Student: One lysine in a strand of the target, a nonstructural protein, meets the nanobody through both its backbone and its charge. How does it fit into the site?

The target sequence is: MIYFIYAIYDRISGTYTEPHLEYNDGCAQRWFESILNGSKFRHSDFDLIQLGEYNVNTGALVPLKQKEVIMVGADNG

The starting nanobody is: QVQLQESGGGLEQAGDSLRLSCAASGLTIGDNEMGWFRQAPGKEREFVAYINWDGDIVYYTNSVKGRFTISRDNAKNTVYLQMNSLKPEDTAVYYCARLIPLGILPRAEEFDYWGQGTQVTVSS

Backbone model:
């Protein structure tokens, strides 16, 4: 079984949150929105990034060759 | 001074591949965040792909994920868009542009130095 590894990237500070495992992008997006909704910061400063995969059966951790933006933080525009 | 010039467009059949190039002058690709947009007739300019200044982060609109790949060659000062498994819905004029500093993805108004565009036409 493969889990995916995500983090929230702060474009202002240039740093990532601790990694967070989720079953799929939809679950990660819910997590991302939940974190942003609890924040005082501008949502568009943040991106949800996929870092790689984790196989729970083998313990294999496989990073993406390039990190991928799954969702950008959205403000009113 | 700053110019971005797209090339590589053409007429393709569904399922074909095509690579677009965006050559920059007056602007260093490796110091900037770059994107590809497209505009079909009668539609607004649509975000396609993005690559950050480091080249280690990419972003794709959902309709092209798994088919298109953005890349760059800092030595040639050029950004590329590899388009595989082309569909008629990919028919558009393709533009490259630079994300303004601290610009908001994926908004077109947050990009500047737009090139002239290159036409991609995909027949069924």
């Amino acid at each position: 079984m493969i889990y995916f590894i995500y983090a929230i990237y702060d474009r202002i500070s240039g740093t990532y949150t601790e990694p967070h495992l989720e079953y799929n992008d939809g679950c990660a997006q819910r997590w991302f929105e939940s974190i942003l909704n609890g924040s005082k910061f501008r949502h568009s400063d943040f991106d949800l990034i996929q870092l790689g995969e984790y196989n729970v059966n083998t313990g294999a951790l496989v990073p993406l060759k390039q990190k991928e933006v799954i969702m950008v933080g959205a403000d009113n525009g | 001074q700053v110019q971005l010039q797209e090339s590589g467009g053409g007429l393709e059949q569904a399922g074909d591949s095509l690579r677009l190039s965006c050559a920059a002058s007056g602007l260093t690709i490796g110091d900037n965040e770059m994107g590809w947009f497209r505009q079909a007739p009668g539609k607004e300019r649509e975000f396609v792909a993005y690559i950050n200044w480091d080249g280690d982060i990419v972003y794709y609109t959902n309709s092209v994920k798994g088919r298109f790949t953005i890349s760059r060659d800092n030595a040639k000062n050029t950004v590329y868009l590899q388009m595989n498994s082309l569909k008629p819905e990919d028919t558009a004029v393709y533009y490259c542009a630079r994300l303004i500093p601290l610009g908001i993805l994926p908004r077109a108004e947050e990009f500047d130095y737009w090139g002239q565009g290159t036409q991609v036409t995909v027949s069924s």

Tutor: Numbering each chain sequentially, that is target Lys67. It forms a backbone hydrogen bond and a salt bridge with Asp56 in the nanobody's CDR2 loop, while binder Val58 bonds to the backbones of target Lys67 and Val69. In CDR3, Ile104 rests against target Ser44 and Leu105 against target Val72. All structures and binding effects here are computed, not measured, and may be mistaken.

Student: Each round alters the best design so far. What does p.Asp56Asn + p.Gly103His do?

Tutor: It is expected to reduce affinity sharply, and no reliable pose emerges. Asparagine lacks the charge for the salt bridge to target Lys67, and histidine adds bulk where glycine grazes target Arg11. Either swap could be responsible.

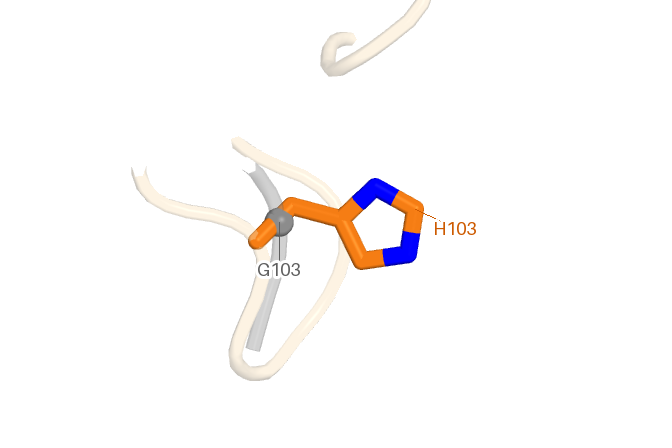
The p.Gly103His swap laid onto the earlier pose, with old side chains gray, new ones orange and target residues blue in close-ups, though none is near enough to appear here. Here and below, any dashes link polar atoms that lie close in one sampled model; some don't hold up in repeat predictions, and the text doesn't count them.

Student: And p.Leu105Phe?

Tutor: That is predicted to be very harmful. Leucine sits against target Val72, but with phenylalanine the binding mode is uncertain. The ring may be too large there.

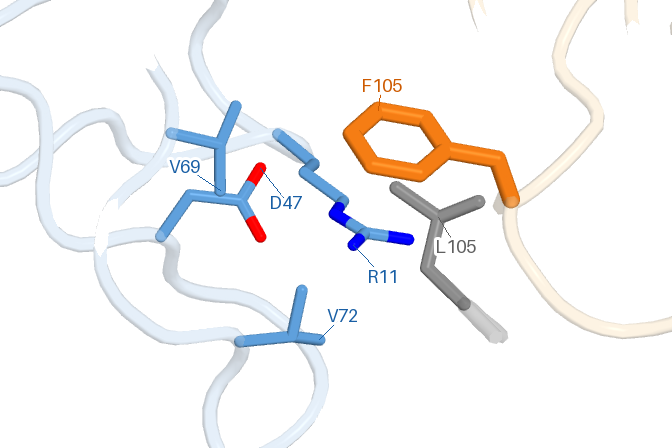
The p.Leu105Phe swap with target Arg11, Asp47, Val69 and Val72.

Student: What about p.Leu102Lys + p.Pro106Asn in CDR3?

Tutor: The pair is expected to enhance affinity, and both swaps are kept. Leu102 only brushes target Ile12, whereas lysine hydrogen-bonds to its backbone and lies against target Arg11. Asn106 also meets target Val72 more fully than proline does. Their contributions cannot be separated.

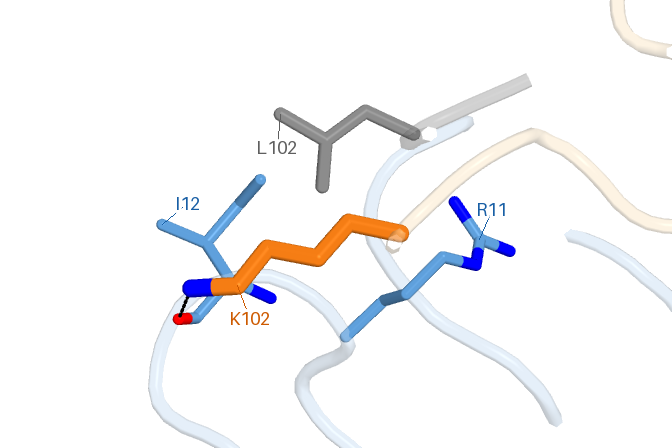
The p.Leu102Lys swap with target Arg11 and Ile12.

Student: How does p.Tyr59Phe fare in CDR2?

Tutor: It is predicted to be helpful and carries forward. Both rings lie against target Val69 and Val72, so this greasy patch plausibly prefers a ring without the polar hydroxyl.

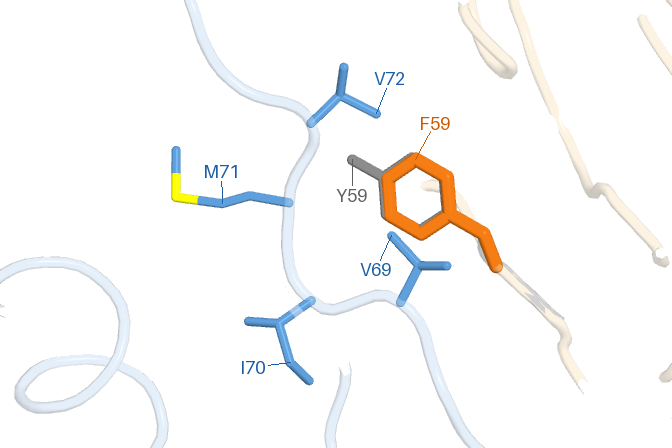
The p.Tyr59Phe swap with target Val69, Ile70, Met71 and Val72.

Student: And p.Leu105Pro?

Tutor: Affinity is expected to rise, so proline stays. It retains contact with target Val72, although binder Gly103 loses a backbone hydrogen bond to target Arg11 and binder Ile104 leaves target Ser44. The contacts do not explain the gain; perhaps compact proline steadies the loop.

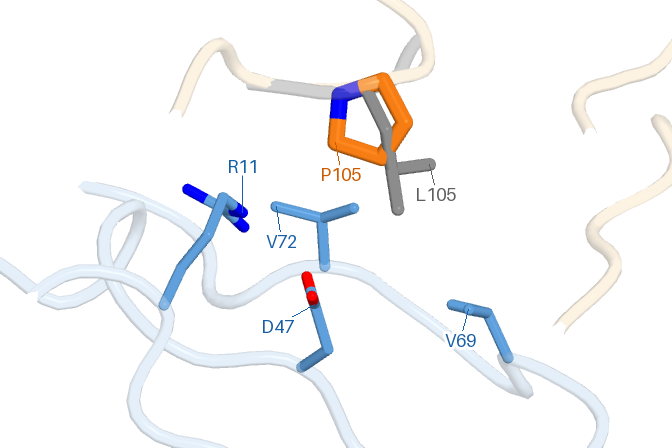
The p.Leu105Pro swap with target Arg11, Asp47, Val69 and Val72.

Student: What follows from p.Val58Met?

Tutor: A large predicted loss of affinity, with no dependable pose. Valine touches target Gln66 and pairs its backbone with target Lys67 and Val69. Its branched side chain favors strand geometry, which flexible methionine may support less well.

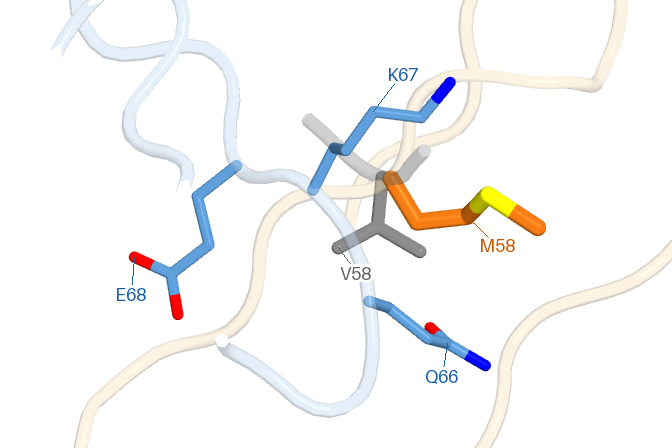
The p.Val58Met swap with target Gln66, Lys67 and Glu68.

Student: And p.Gly103Asp?

Tutor: It is predicted to be severely harmful. Glycine skims target Arg11, but aspartate, despite its complementary charge, leaves the complex unresolved. The loop may need glycine's small size or backbone freedom.

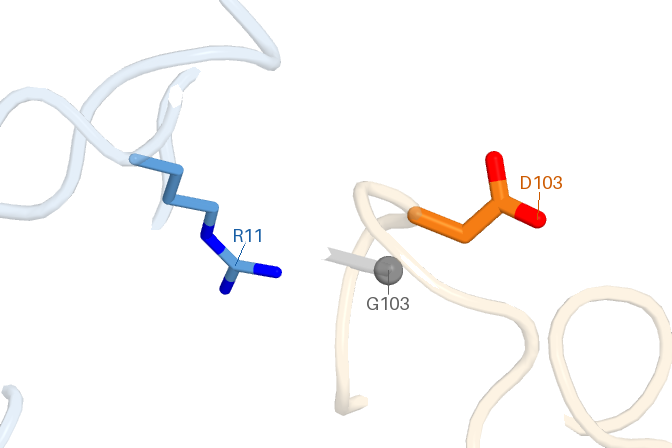
The p.Gly103Asp swap with target Arg11.

Student: What happens with p.Trp53Lys + p.Ile57Thr?

Tutor: Together they are expected to enhance affinity, and both join the best design so far. Neither residue at binder position 53 contacts the target consistently, and threonine leans on target Lys67 as isoleucine does. The contacts reveal neither the reason nor which swap matters.

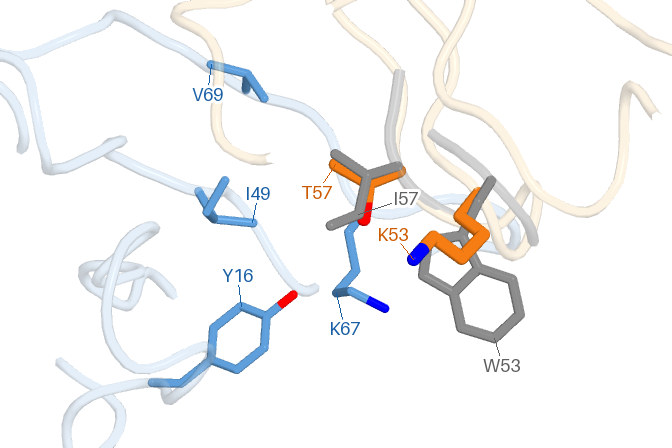
The p.Ile57Thr + p.Trp53Lys swaps with target Tyr16, Ile49, Lys67 and Val69.

Student: And p.Thr57Ser + p.Pro105Leu?

Tutor: Predicted affinity falls steeply. Serine, lacking threonine's methyl group, only grazes target Ile49, Lys67 and Val69. Leucine reaches target Val69 as well as Val72, but binder Phe59 and Ile104 both lose Val72. Either swap might loosen the fit.

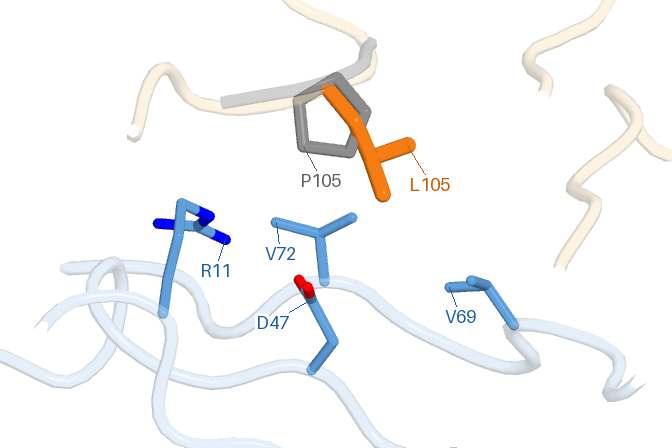
The p.Pro105Leu swap with target Arg11, Asp47, Val69 and Val72.

Student: How about p.Gly55Arg + p.Phe59Met?

Tutor: This round is predicted to be harmful. Arg55 keeps the backbone hydrogen bond to target Gln66, while Met59 holds target Val69 but loses Val72. That loss may matter, though arginine could contribute. A new salt bridge from binder Lys65 to target Glu68 does not compensate.

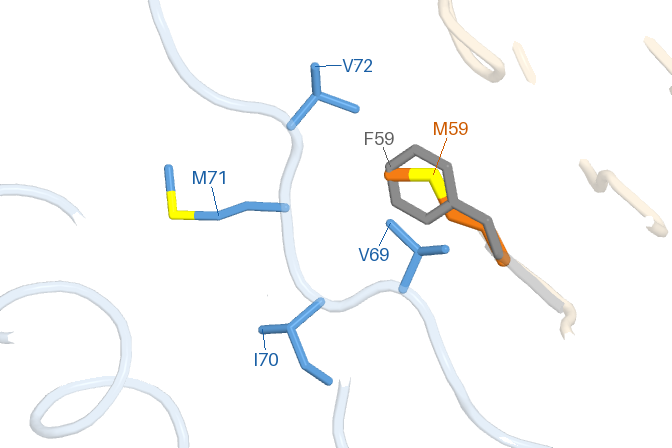
The p.Phe59Met swap with target Val69, Ile70, Met71 and Val72.

Student: What does p.Arg107Glu do in CDR3?

Tutor: It is predicted to be harmless but no improvement, so arginine remains. Its salt bridge to target Asp75 disappears and glutamate finds no lasting partner, suggesting that the bridge adds little.

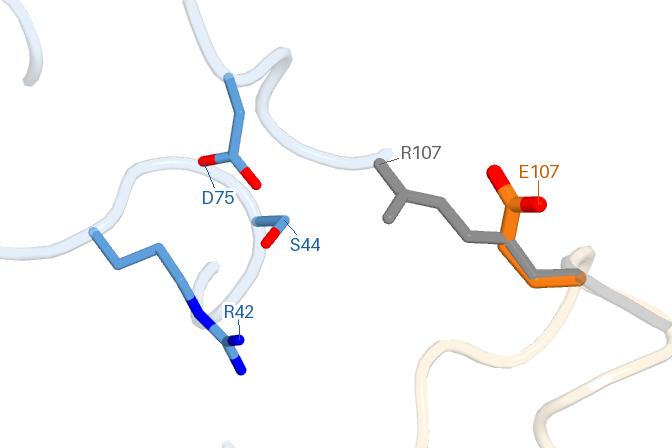
The p.Arg107Glu swap with target Arg42, Ser44 and Asp75.

Student: And p.Gly103Leu?

Tutor: That is expected to reduce affinity greatly, leaving no trustworthy pose. In the best design so far, Gly103 again forms its backbone hydrogen bond to target Arg11. Charged and greasy replacements both fare badly, which points to a need for glycine itself.

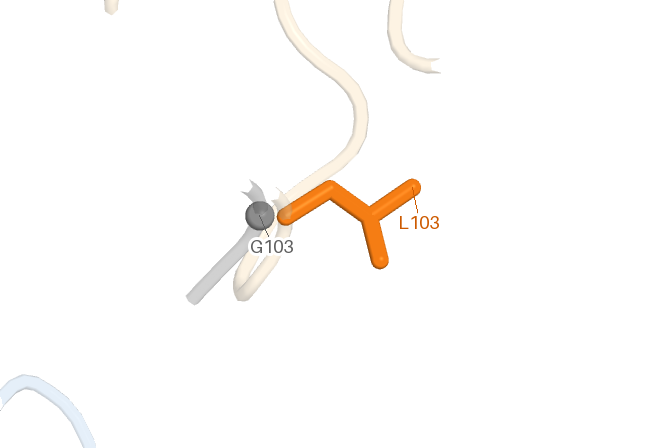
The p.Gly103Leu swap, with no target residue near enough to draw.

Student: What about p.Phe59Leu + p.Arg107Leu?

Tutor: The combination is predicted to be highly harmful. Leu59 keeps target Val69 but loses Val72, as does binder Ile104 with its own hold on Val72. Leu107 gives up the bridge to target Asp75, while binder Lys65 gains one to target Glu68. Since the Asp75 bridge seems dispensable, losing the ring is the likelier cause, though it is not isolated.

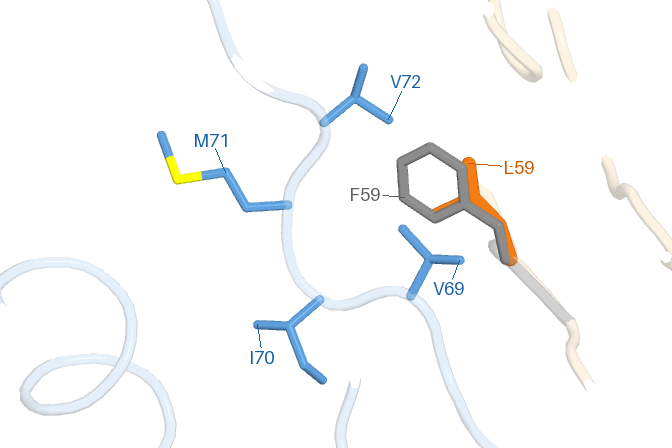
The p.Phe59Leu swap with target Val69, Ile70, Met71 and Val72.

Student: And p.Gly55Ser?

Tutor: Expected affinity is about unchanged, and glycine stays. The hydrogen bond to target Gln66 uses the binder's backbone, which serine supplies too.

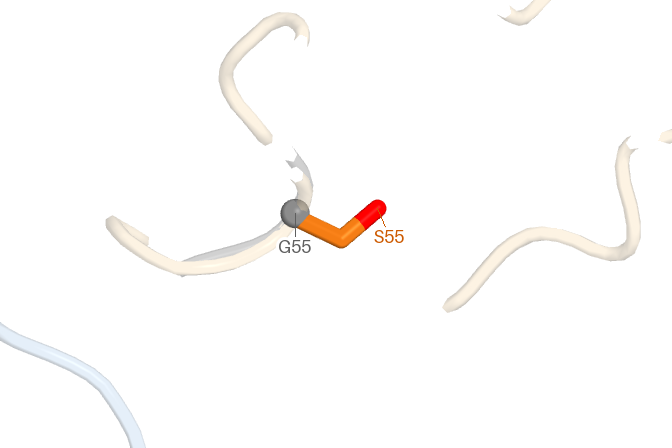
The p.Gly55Ser swap, with no target residue near enough to draw.

Student: How does p.Thr57Arg + p.Val58Ile turn out?

Tutor: It is expected to reduce affinity heavily, and the pose becomes unreliable. Arginine brings positive charge where threonine rests on target Lys67, and isoleucine enlarges the residue pairing with the target strand. Repulsion or crowding could be at work.

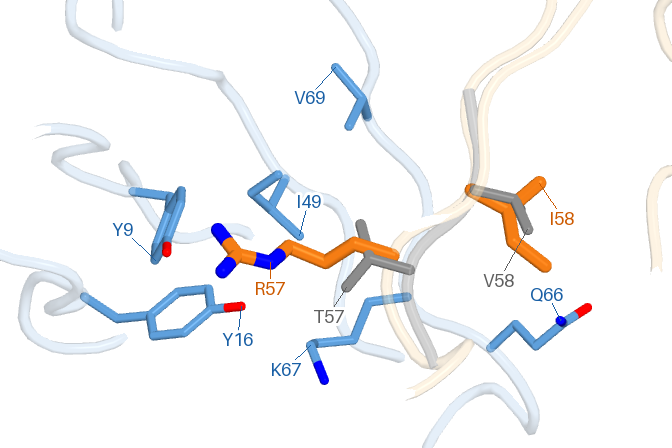
The p.Thr57Arg + p.Val58Ile swaps laid onto the earlier pose, with target Tyr9, Tyr16, Ile49, Gln66, Lys67 and Val69.

Student: And p.Ile104Val + p.Asn106Asp?

Tutor: The pair is predicted to be harmless, without benefit, and is not kept. Shorter valine trades isoleucine's packing on target Val72 for glancing contacts with target Arg11, Arg42, Ser44 and Val72. Binder residue 106 now only brushes Val72 in either form.

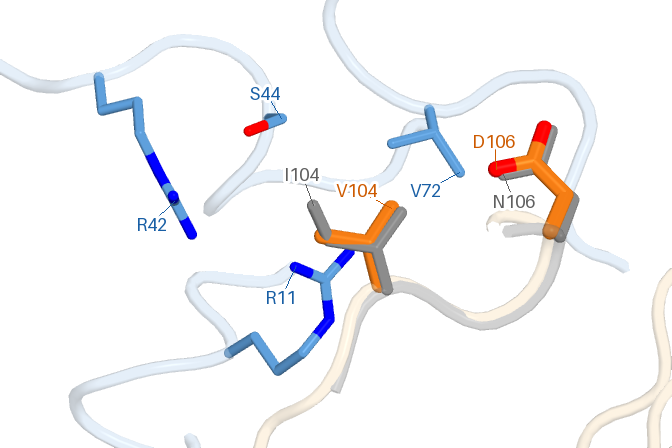
The p.Ile104Val + p.Asn106Asp swaps with target Arg11, Arg42, Ser44 and Val72.

Student: What comes of p.Val58Thr + p.Ile104Pro?

Tutor: They are predicted to be very harmful, with no convincing pose. Threonine makes the strand-pairing residue beside target Gln66 polar, and proline constrains the backbone where isoleucine meets target Val72. Neither can be singled out.

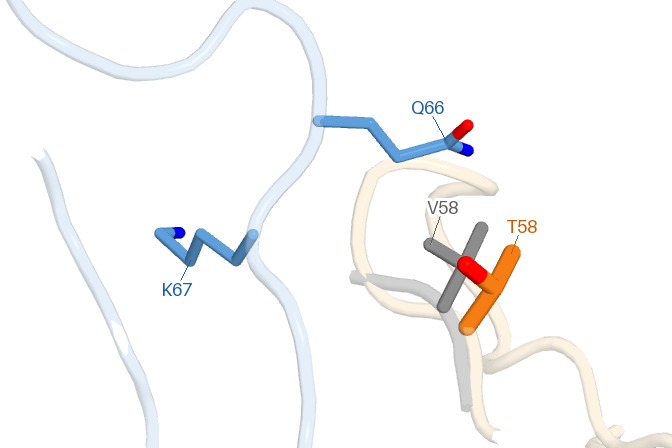
The p.Val58Thr swap with target Gln66 and Lys67.

Student: And p.Ile104Tyr?

Tutor: A major drop in affinity is expected. Tyrosine lies against target Ser44 instead of Val72, and binder Lys102 loses its hydrogen bond to target Ile12, although binder Lys65 gains the bridge to target Glu68. The large ring probably displaces CDR3.

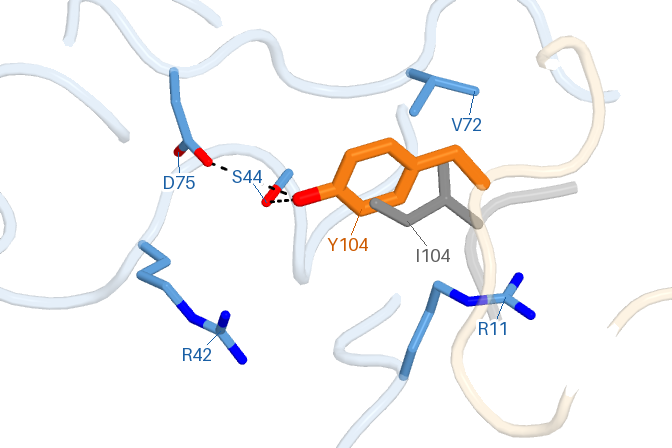
The p.Ile104Tyr swap with target Arg11, Arg42, Ser44, Val72 and Asp75.

Student: Which design comes out best overall?

Tutor: The one carrying p.Trp53Lys + p.Ile57Thr + p.Tyr59Phe + p.Leu102Lys + p.Leu105Pro + p.Pro106Asn. It is expected to enhance affinity greatly over the start, and its interface is modelled with confidence.

Its sequence is: QVQLQESGGGLEQAGDSLRLSCAASGLTIGDNEMGWFRQAPGKEREFVAYINKDGDTVFYTNSVKGRFTISRDNAKNTVYLQMNSLKPEDTAVYYCARLIPKGIPNRAEEFDYWGQGTQVTVSS

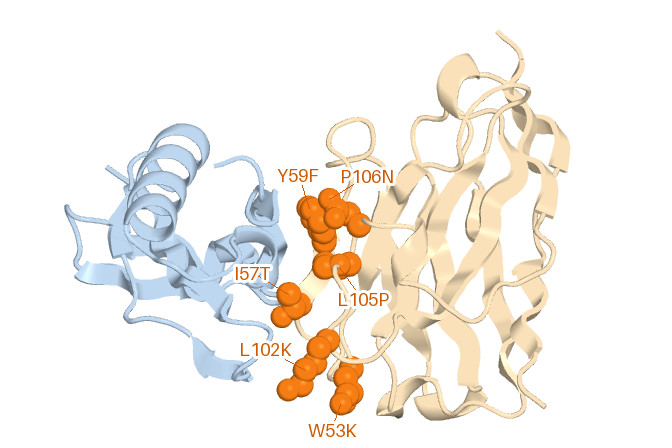
The final complex, with the target pale blue, the binder pale orange and side chains that differ from the start as orange spheres.

Student: So what does this target want from a binder?

Tutor: The predictions favor a CDR2 that pairs with the target strand at Lys67 and Val69, using binder Asp56 for a salt bridge, Thr57 for packing and valine at 58. They favor nonpolar cover for target Val72 from binder Phe59, whose ring also spans target Val69, along with a modest aliphatic residue at 104 and proline at 105. Binder Lys102 and Gly103 supply hydrogen bonds to target Ile12 and Arg11.

Binder position 55 tolerates serine, and the salt bridge from 107 appears optional. The predictions argue against any side chain at binder position 103, aromatic rings at 104 or 105 and methionine at 58. Less certainly, because those swaps come in pairs, they also discourage losing the charge at 56, moving away from threonine at 57 or giving up the ring at 59.